Interviewer: The target is a response regulator from Gammaproteobacteria: MFAKRYYLEQLNKVENDLLIDRNSIKIAIIDDKEVPYLDSLRRSGYNVQHYKDIEDFDMLKAYSVIVCDIKGVGKSFGSKLEGAYIIKEARKLYPEKYIIAMSSAVYKISVAKVIGVADDKIIRDVDVDKVLDSIDTAVNTMRSNRLRWLRLRDNLLNTHNVDIYDVWKIEQAFIVAMINKDKTKLEKNKTINHANDLVKGLLINFISGIIF

The starting binder is a nanobody: QVQLQESGGGLVQPGGSLRLSCAASGFNFDRYSMSWVRQAPGEGREWVSYIRRVFDYTYYADSVKGRFTIARDNVKNTLYLLMDSLKSDDTAVYYCARAIRGFTGFGSLDAFDVWGQGTQVTVSS

Modelled complex:
């Protein structure tokens, strides 16, 4: 039988993105220093956890927003890039997650190129309002399953060179899952199951993060 | 009211140059990444160039790389496209587009939420 065609515009009627609680979007802040705005974030309804450093990337699976200081973190990985290494690797492993680079204002040009994979840059000590605005933008972006899919779709097409027809088939299943508020058929999608291990892993991580 | 208004199009001979401008109003221009997108007669929209709001990065489609330059002026709230070595294939309506706030990819036109009316560029001998 012929499959029904779906379009991303059909998701404009699904307004649940604005109804998703801020506390459903988990934020990791990786900073070896105290985070003076942490309590303000929690009082505003953000789900935030502070880490003085990380020793592996698997723990980031649970977070949709990653705020990472450039200096003083990343020591376990044996890289002179420090926090820039975390940002680089997190982008590779989690292309749909929102990554914010945090700095004390000055960093080398070589570091600047590496952190360019981040979605945003903030200066931690100068303008609290800009820090809060950046985090609010990140949370609002990650509250949208549609925007998360667009970020992953771009990565599949342009970084992993996934066949456009396969991406279209997965997108059809994604749209159906959003309309029905049921990801069961998306989790069992045959095109996903036949993808190479790396691409399949990216899609499984994305699907596990879908919130209704 | 959020608006983007393009100008600077026109008729030019092959090998010629044009400078397009896009005046932005009704929003904080420096908080958004911006793009140029073109549409040739009877064709779909084609991404041309993109400038990030952070890190001062610029990106170009392969078809225009080395010939076109994107720039922004956050004081004047204006986006520019400097086009050199124009070819007949560059004939199109050129649109200024604003990326959804918080979105830094440019591989999908679905990621742009505000569009201008367009300015016609015609390259003919």
């Amino acid at each position: 039988m012929f499959a029904k065609r779906y379009y991303l515009e059909q998701l404009n009627k699904v307004e649940n993105d604005l109804l998703i609680d801020r506390n459903s979007i988990k934020i990791a802040i990786i900073d070896d220093k105290e985070v003076p705005y942490l309590d303000s974030l929690r009082r505003s309804g953000y789900n935030v956890q502070h880490y003085k450093d990380i020793e592996d990337f698997d723990m980031l699976k649970a977070y949709s927003v990653i705020v990472c200081d450039i200096k003083g973190v990343g020591k376990s990985f044996g890289s002179k890039l420090e926090g820039a290494y975390i940002i680089k690797e997190a982008r590779k492993l989690y292309p749909e997650k929102y990554i914010i680079a945090m700095s004390s204002a000055v960093y080398k040009i070589s570091v600047a190129k590496v952190i360019g994979v981040a979605d945003d840059k903030i200066i931690r000590d100068v303008d609290v309002d800009k820090v809060l605005d950046s985090i609010d933008t990140a949370v609002n972006t990650m509250r949208s399953n549609r925007l998360r899919w667009l970020r992953l779709r771009d990565n599949l097409l342009n970084t992993h060179n996934v066949d456009i027809y396969d991406v279209w088939k997965i997108e059809q299943a994604f749209i159906v899952a959003m309309i029905n508020k049921d990801k069961t058929k998306l989790e069992k999608n045959k095109t996903i199951n036949h993808a190479n291990d790396l691409v399949k892993g990216l899609l499984i991580n994305f699907i596990s993060g879908i919130i209704f | 009211q959020v608006q983007l208004q393009e100008s600077g199009g026109g008729l030019v001979q092959p090998g010629g140059s044009l400078r397009l401008s896009c005046a932005a109003s009704g929003f904080n221009f420096d908080r958004y990444s911006m793009s140029w997108v073109r549409q040739a007669p009877g064709e779909g929209r084609e991404w041309v160039s993109y400038i990030r709001r952070v890190f001062d990065y610029t990106y170009y489609a392969d078809s225009v790389k080395g010939r076109f330059t994107i720039a922004r002026d956050n004081v004047k709230n204006t986006l520019y496209l400097l086009m050199d070595s124009l070819k007949s294939d560059d004939t199109a309506v050129y649109y200024c587009a604003r990326a959804i706030r918080g979105f830094t990819g440019f591989g999908s036109l679905d990621a742009f939420d505000v569009w201008g009316q367009g300015t016609q560029v015609t390259v003919s001998s």

Where do they meet?

Designer: The binder's CDR2 loop covers target residues around Gly116 and Asp120, while CDR3 meets helices bearing Asp133, Leu147, Leu150 and Arg153. Every structure and binding effect here is computed, not measured.

Interviewer: What comes of giving the binder valine in place of Tyr57 and tyrosine in place of Phe106?

Designer: Predicted affinity rises sharply, making this the baseline. In CDR2, Val57 gives up a hydrogen bond to the target's Lys113 backbone. In CDR3, either ring only grazes target Asp154, while Thr104 gains a hydrogen bond to target Arg151. These contacts don't readily explain so large a gain.

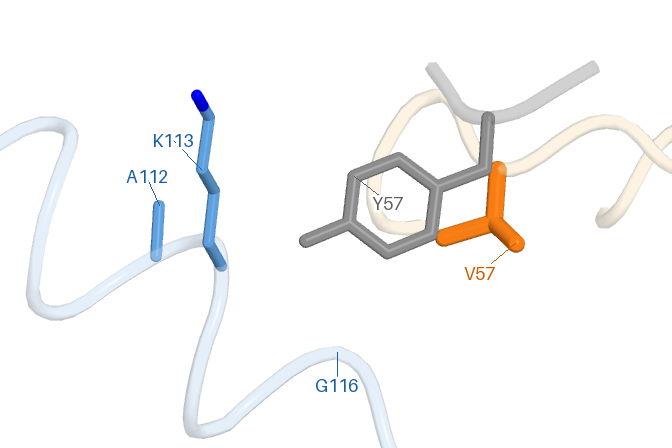
Valine (orange) in place of Tyr57 (gray), with target Ala112, Lys113 and Gly116 (blue). In every panel, a dashed line is a polar contact in that particular model; the text goes by what most predictions agree on, which may be fewer bonds.

Interviewer: And threonine in place of Asn28, with glutamate in place of Asp110?

Designer: That ranks better, and both carry forward. Position 28, in CDR1, makes no lasting contact. CDR3's Glu110 preserves the salt bridge to target Arg153, and binder Ser108 adds a hydrogen bond to target Asp154. Perhaps the longer acid lets the loop settle.

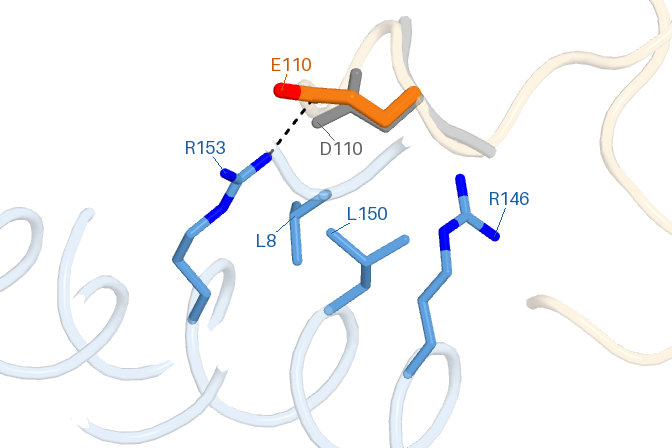
Glutamate in place of Asp110, with target Leu8, Arg146, Leu150 and Arg153.

Interviewer: Asparagine in place of Gly102, and phenylalanine in place of Tyr106?

Designer: This CDR3 pair comes out far behind. Asn102 hydrogen-bonds to target Tyr98 and Asp120, but binder positions 52, 106, 108 and 110 lose hydrogen bonds. A side chain at 102 may displace the surrounding loops.

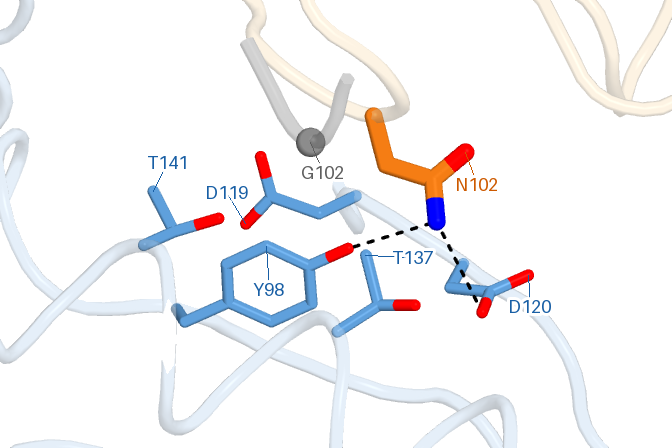
Asparagine in place of Gly102, with target Tyr98 and Asp120.

Interviewer: What about glutamine in place of Ile100 and asparagine in place of Gly107?

Designer: Predicted affinity falls. CDR3 gains hydrogen bonds to target Asn158, but polar Gln100 loses isoleucine's packing against target Leu147, which may matter more.

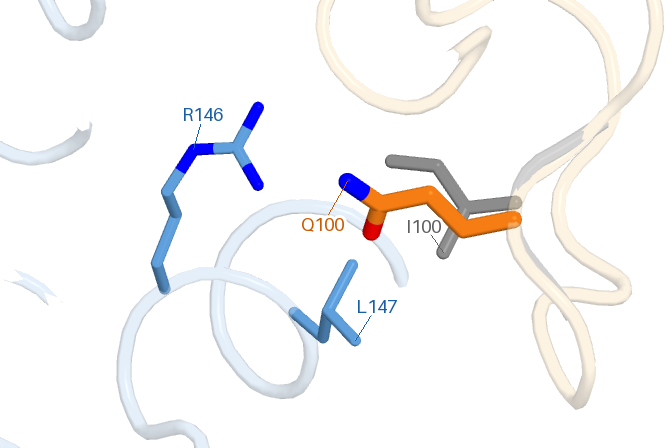
Glutamine in place of Ile100, with target Arg146 and Leu147.

Interviewer: Leucine in place of Arg53, with threonine in place of Ser108?

Designer: This step is predicted to weaken binding greatly. Leucine cannot keep CDR2's salt bridge to target Asp120, and Thr108 loses serine's hydrogen bonds to target Arg153 and Asp154. Binder Arg31 takes over the bridge, apparently without making up the loss.

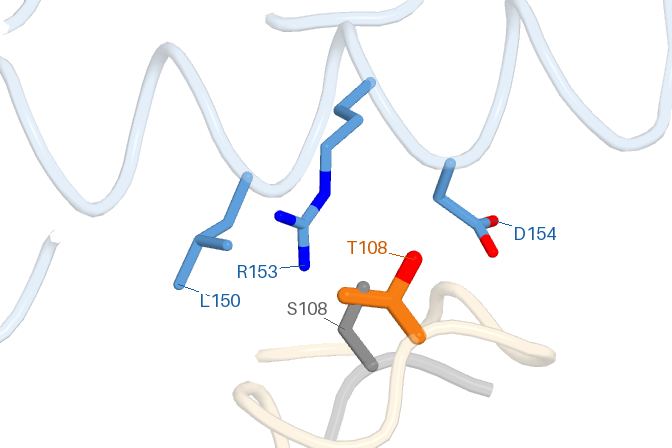
Threonine in place of Ser108, with target Leu150, Arg153 and Asp154.

Interviewer: How do lysine in place of Arg52 and serine in place of Ala99 fare?

Designer: They come out ahead and join the baseline. CDR2's Lys52 keeps hydrogen bonds to the target backbone at Gly116 and Ala118, though not Asp119. CDR3's Ser99 has no stable contact, but binder Phe103 now also rests against target Leu147, so the benefit may be indirect.

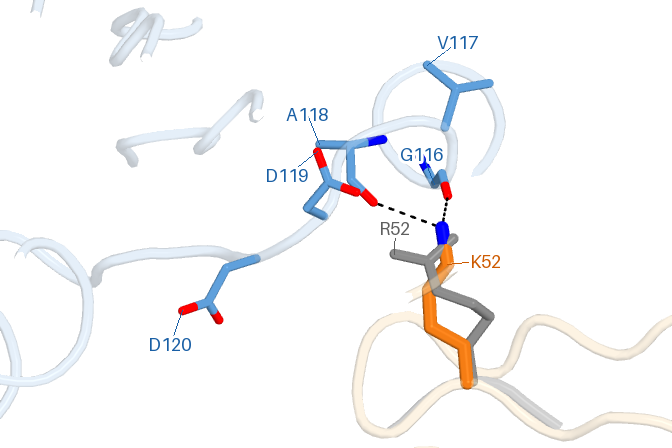
Lysine in place of Arg52, with target Gly116, Ala118 and Asp119.

Interviewer: Threonine in place of Gly102, and tyrosine in place of Phe103?

Designer: Predicted affinity falls steeply. Thr102 presses against target Thr141. Tyr103 hydrogen-bonds to target Asp154 but loses packing against Leu147 and Arg151. Either added bulk or the ring's new hydroxyl could disturb this hydrophobic contact.

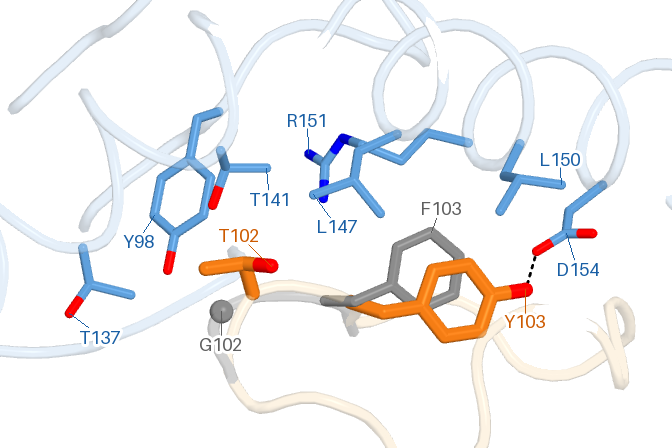
Threonine in place of Gly102 and tyrosine in place of Phe103, with target Thr141, Leu147, Leu150 and Asp154.

Interviewer: Alanine in place of Val57, with glutamate in place of Gly102?

Designer: That ranks far worse. Ala57 still meets target Gly116, and Glu102 leans on target Thr141, which glycine only brushed. Binder Phe55 and Phe103 lose some earlier packing, again suggesting crowding at 102.

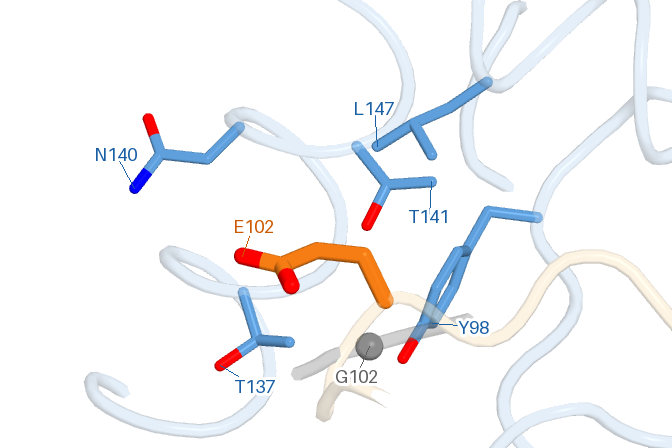
Glutamate in place of Gly102, with target Tyr98, Thr137 and Thr141.

Interviewer: What follows from arginine in place of Tyr106 and tyrosine in place of Ser108?

Designer: They are predicted to diminish binding greatly. Both reach target Asn158, but Tyr108 trades serine's hydrogen bonds to target Arg153 and Asp154 for packing. Those charged partners may prefer a small polar neighbour.

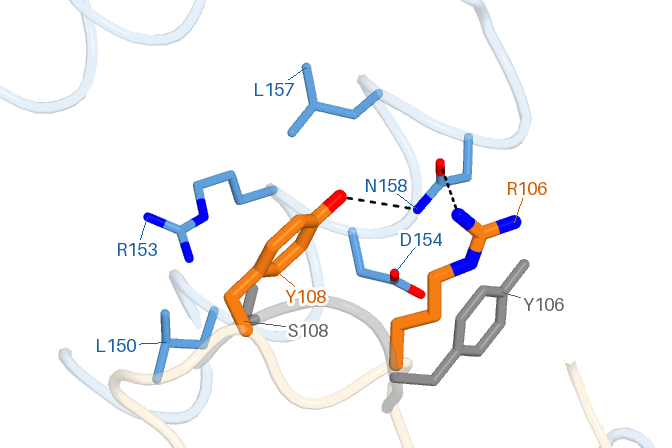
Arginine in place of Tyr106 and tyrosine in place of Ser108, with target Arg153, Asp154 and Asn158.

Interviewer: Tyrosine in place of Lys52, and histidine in place of Arg101?

Designer: The pair comes out far behind, with no reliable structure to inspect. Plausibly, tyrosine cannot reproduce lysine's bonds to the backbone, and shorter, mostly neutral histidine cannot sustain CDR3's salt bridge to target Asp133.

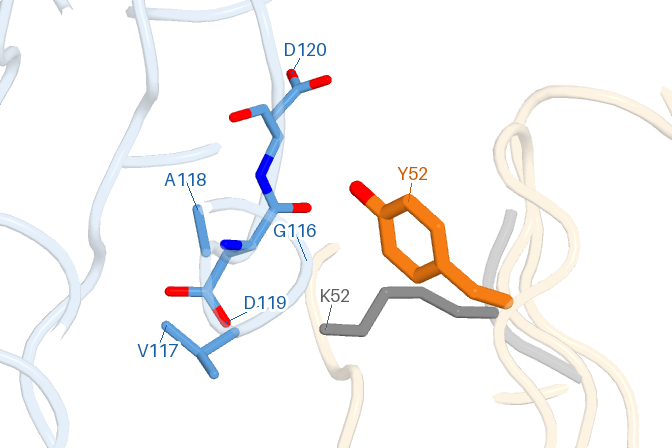
Tyrosine in place of Lys52, overlaid on the baseline pose, with target Gly116 and Ala118.

Interviewer: And leucine in place of Lys52, with methionine in place of Gly102?

Designer: Predicted affinity falls a long way. The binder's placement is uncertain, so any explanation is tentative: leucine's side chain cannot donate lysine's hydrogen bonds, and methionine needs much more room than glycine.

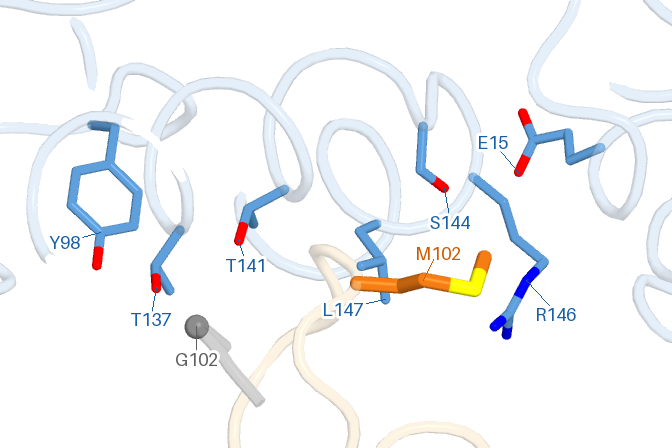
Methionine in place of Gly102, overlaid on the baseline pose, with target Tyr98, Thr137 and Thr141.

Interviewer: Lysine in place of Arg101, and threonine in place of Ser108?

Designer: This step ranks worse. Lys101 keeps the bridge to target Asp133 but loses the hydrogen bond to Thr137, while binder Thr108 again forfeits serine's bonds. Shape seems to matter even when the chemistry is similar.

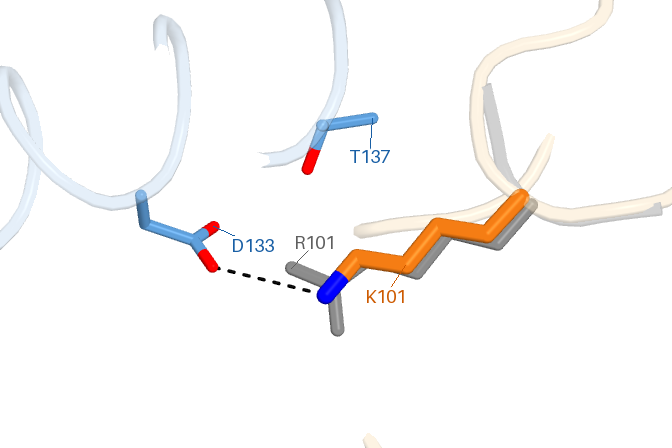
Lysine in place of Arg101, with target Asp133 and Thr137.

Interviewer: What about isoleucine in place of both Val57 and Tyr106?

Designer: That is predicted to weaken binding. Ile57 meets target Gly116 as valine does. Ile106 loses a light contact with target Asn158, and binder Ser108 loses its bond to target Asp154, possibly because the loop shifts.

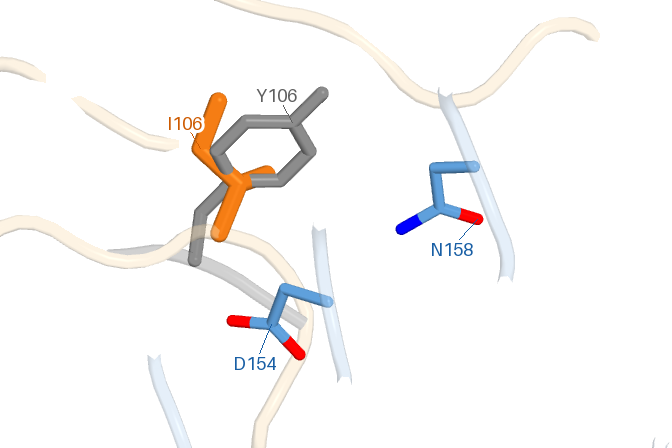
Isoleucine in place of Tyr106, with target Asp154 and Asn158.

Interviewer: Serine in place of Gly105, with phenylalanine in place of Tyr106?

Designer: They rank far worse. Ser105 adds a hydrogen bond to target Asp154, and Phe106 loses only a faint contact with target Asn158, which hardly explains the drop. CDR3 may need glycine's flexibility or tyrosine's hydroxyl.

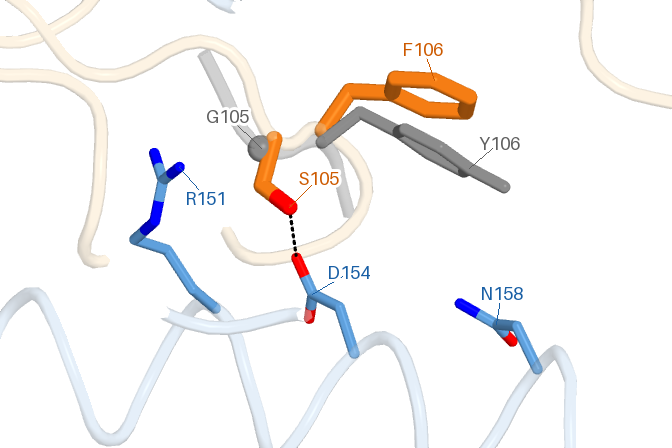
Serine in place of Gly105 and phenylalanine in place of Tyr106, with target Arg151, Asp154 and Asn158.

Interviewer: Isoleucine in place of Arg31, and valine in place of Ile100?

Designer: Predicted affinity is about level, so the baseline stays. CDR1's Arg31 has only a marginal contact with target Asp133 to lose. Val100 scarcely reaches target Leu147, but staying hydrophobic may suffice.

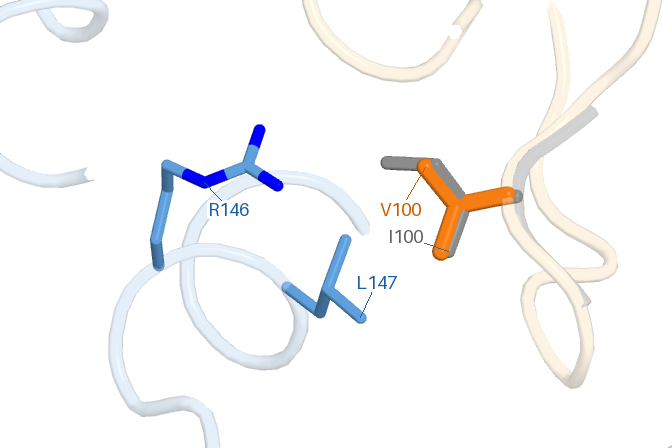
Valine in place of Ile100, with target Arg146 and Leu147.

Interviewer: Isoleucine in place of Gly107, with serine in place of Ala111?

Designer: These CDR3 substitutions come out far behind. Ile107 gains packing against target Asn158, but Ser111 leaves target Leu150, and Glu110's backbone loses its hydrogen bond to target Arg146. Replacing glycine may strain the loop.

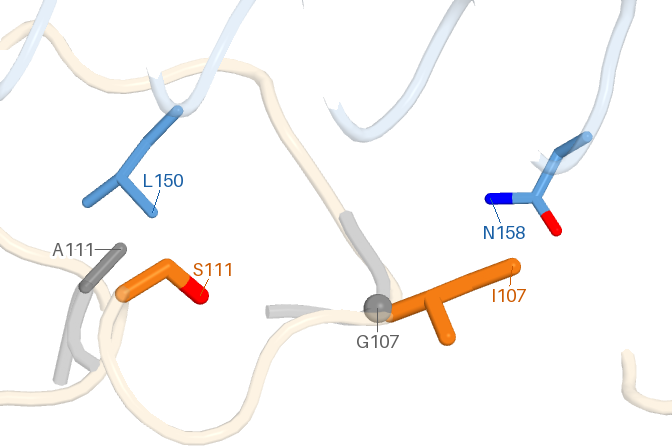
Isoleucine in place of Gly107 and serine in place of Ala111, with target Leu150 and Asn158.

Interviewer: And tyrosine in place of both Phe55 and Ser108?

Designer: Predicted affinity falls sharply, and no dependable pose emerges. In the baseline, CDR2's Phe55 nestles against target Ile115, Gly116, Ala118, Asp120 and Lys121. A hydroxyl may fit poorly there, though losing binder Ser108 could be enough.

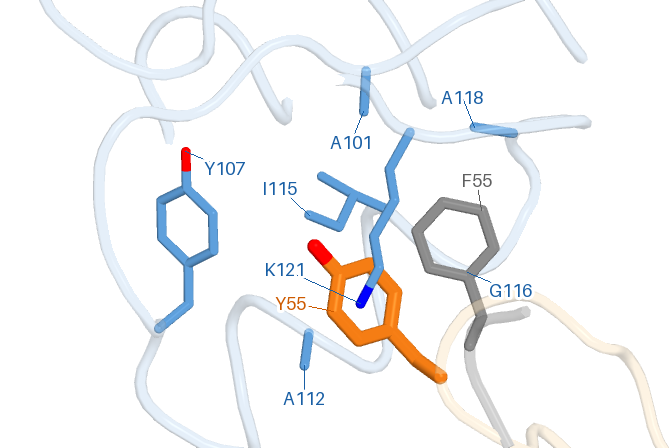
Tyrosine in place of Phe55, with target Ile115, Gly116, Ala118 and Lys121.

Interviewer: Tyrosine in place of Val54, with threonine in place of Gly102?

Designer: This ranks far worse. CDR2's Tyr54 adds a hydrogen bond to target Asp120, and Thr102's backbone adds one to target Thr141. However, Phe55 loses target Ala118 and Glu110 loses target Arg146, suggesting the new bonds cost the existing fit.

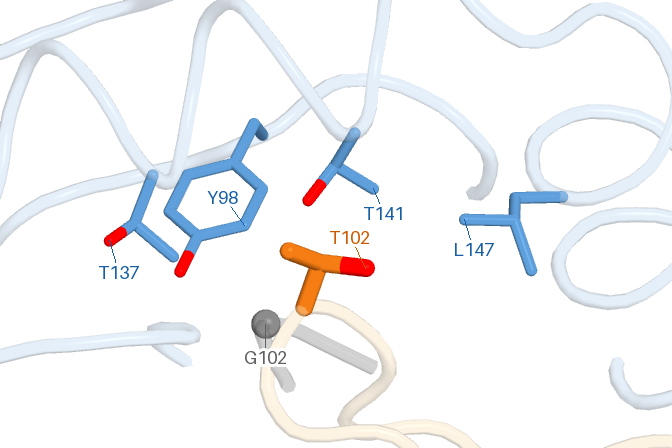
Threonine in place of Gly102, with target Tyr98, Thr137 and Thr141.

Interviewer: Which design ranks best overall?

Designer: The baseline carrying Thr28, Lys52, Val57, Ser99, Tyr106 and Glu110, which comes out far ahead of the start in the prediction: QVQLQESGGGLVQPGGSLRLSCAASGFTFDRYSMSWVRQAPGEGREWVSYIKRVFDVTYYADSVKGRFTIARDNVKNTLYLLMDSLKSDDTAVYYCARSIRGFTGYGSLEAFDVWGQGTQVTVSS

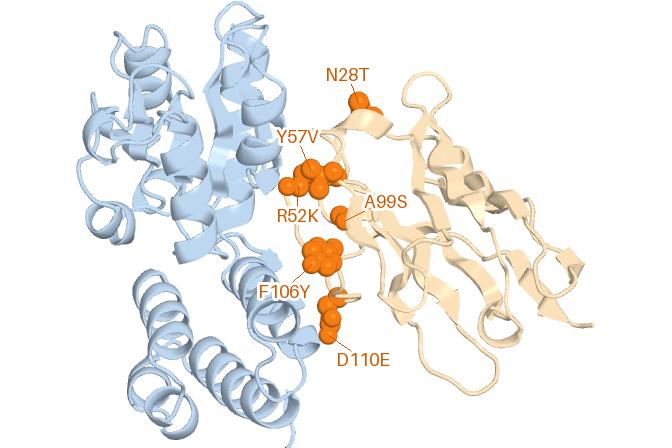
The whole complex, with the target pale blue, the binder pale orange and side chains differing from the start as orange spheres.

Interviewer: What does this target want from a binder?

Designer: In CDR2, the predictions favor Lys52 donating hydrogen bonds to the target backbone, positive Arg53 opposite target Asp120, and hydrophobic packing from Phe55 and a compact Val57.

In CDR3, they favor hydrophobic residues at 100 and 103 against the target's leucines, Arg101 opposite target Asp133, and Thr104's hydroxyl beside target Asp119. Small, polar Ser108 and acidic Glu110 both engage target Arg153. Tyrosine is favored at 106 despite its light contact.

Because substitutions come in pairs, individual credit remains uncertain. Still, the predictions argue against replacing the binder's Ser108 or its glycines at 102, 105 and 107, even when a larger side chain offers new contacts.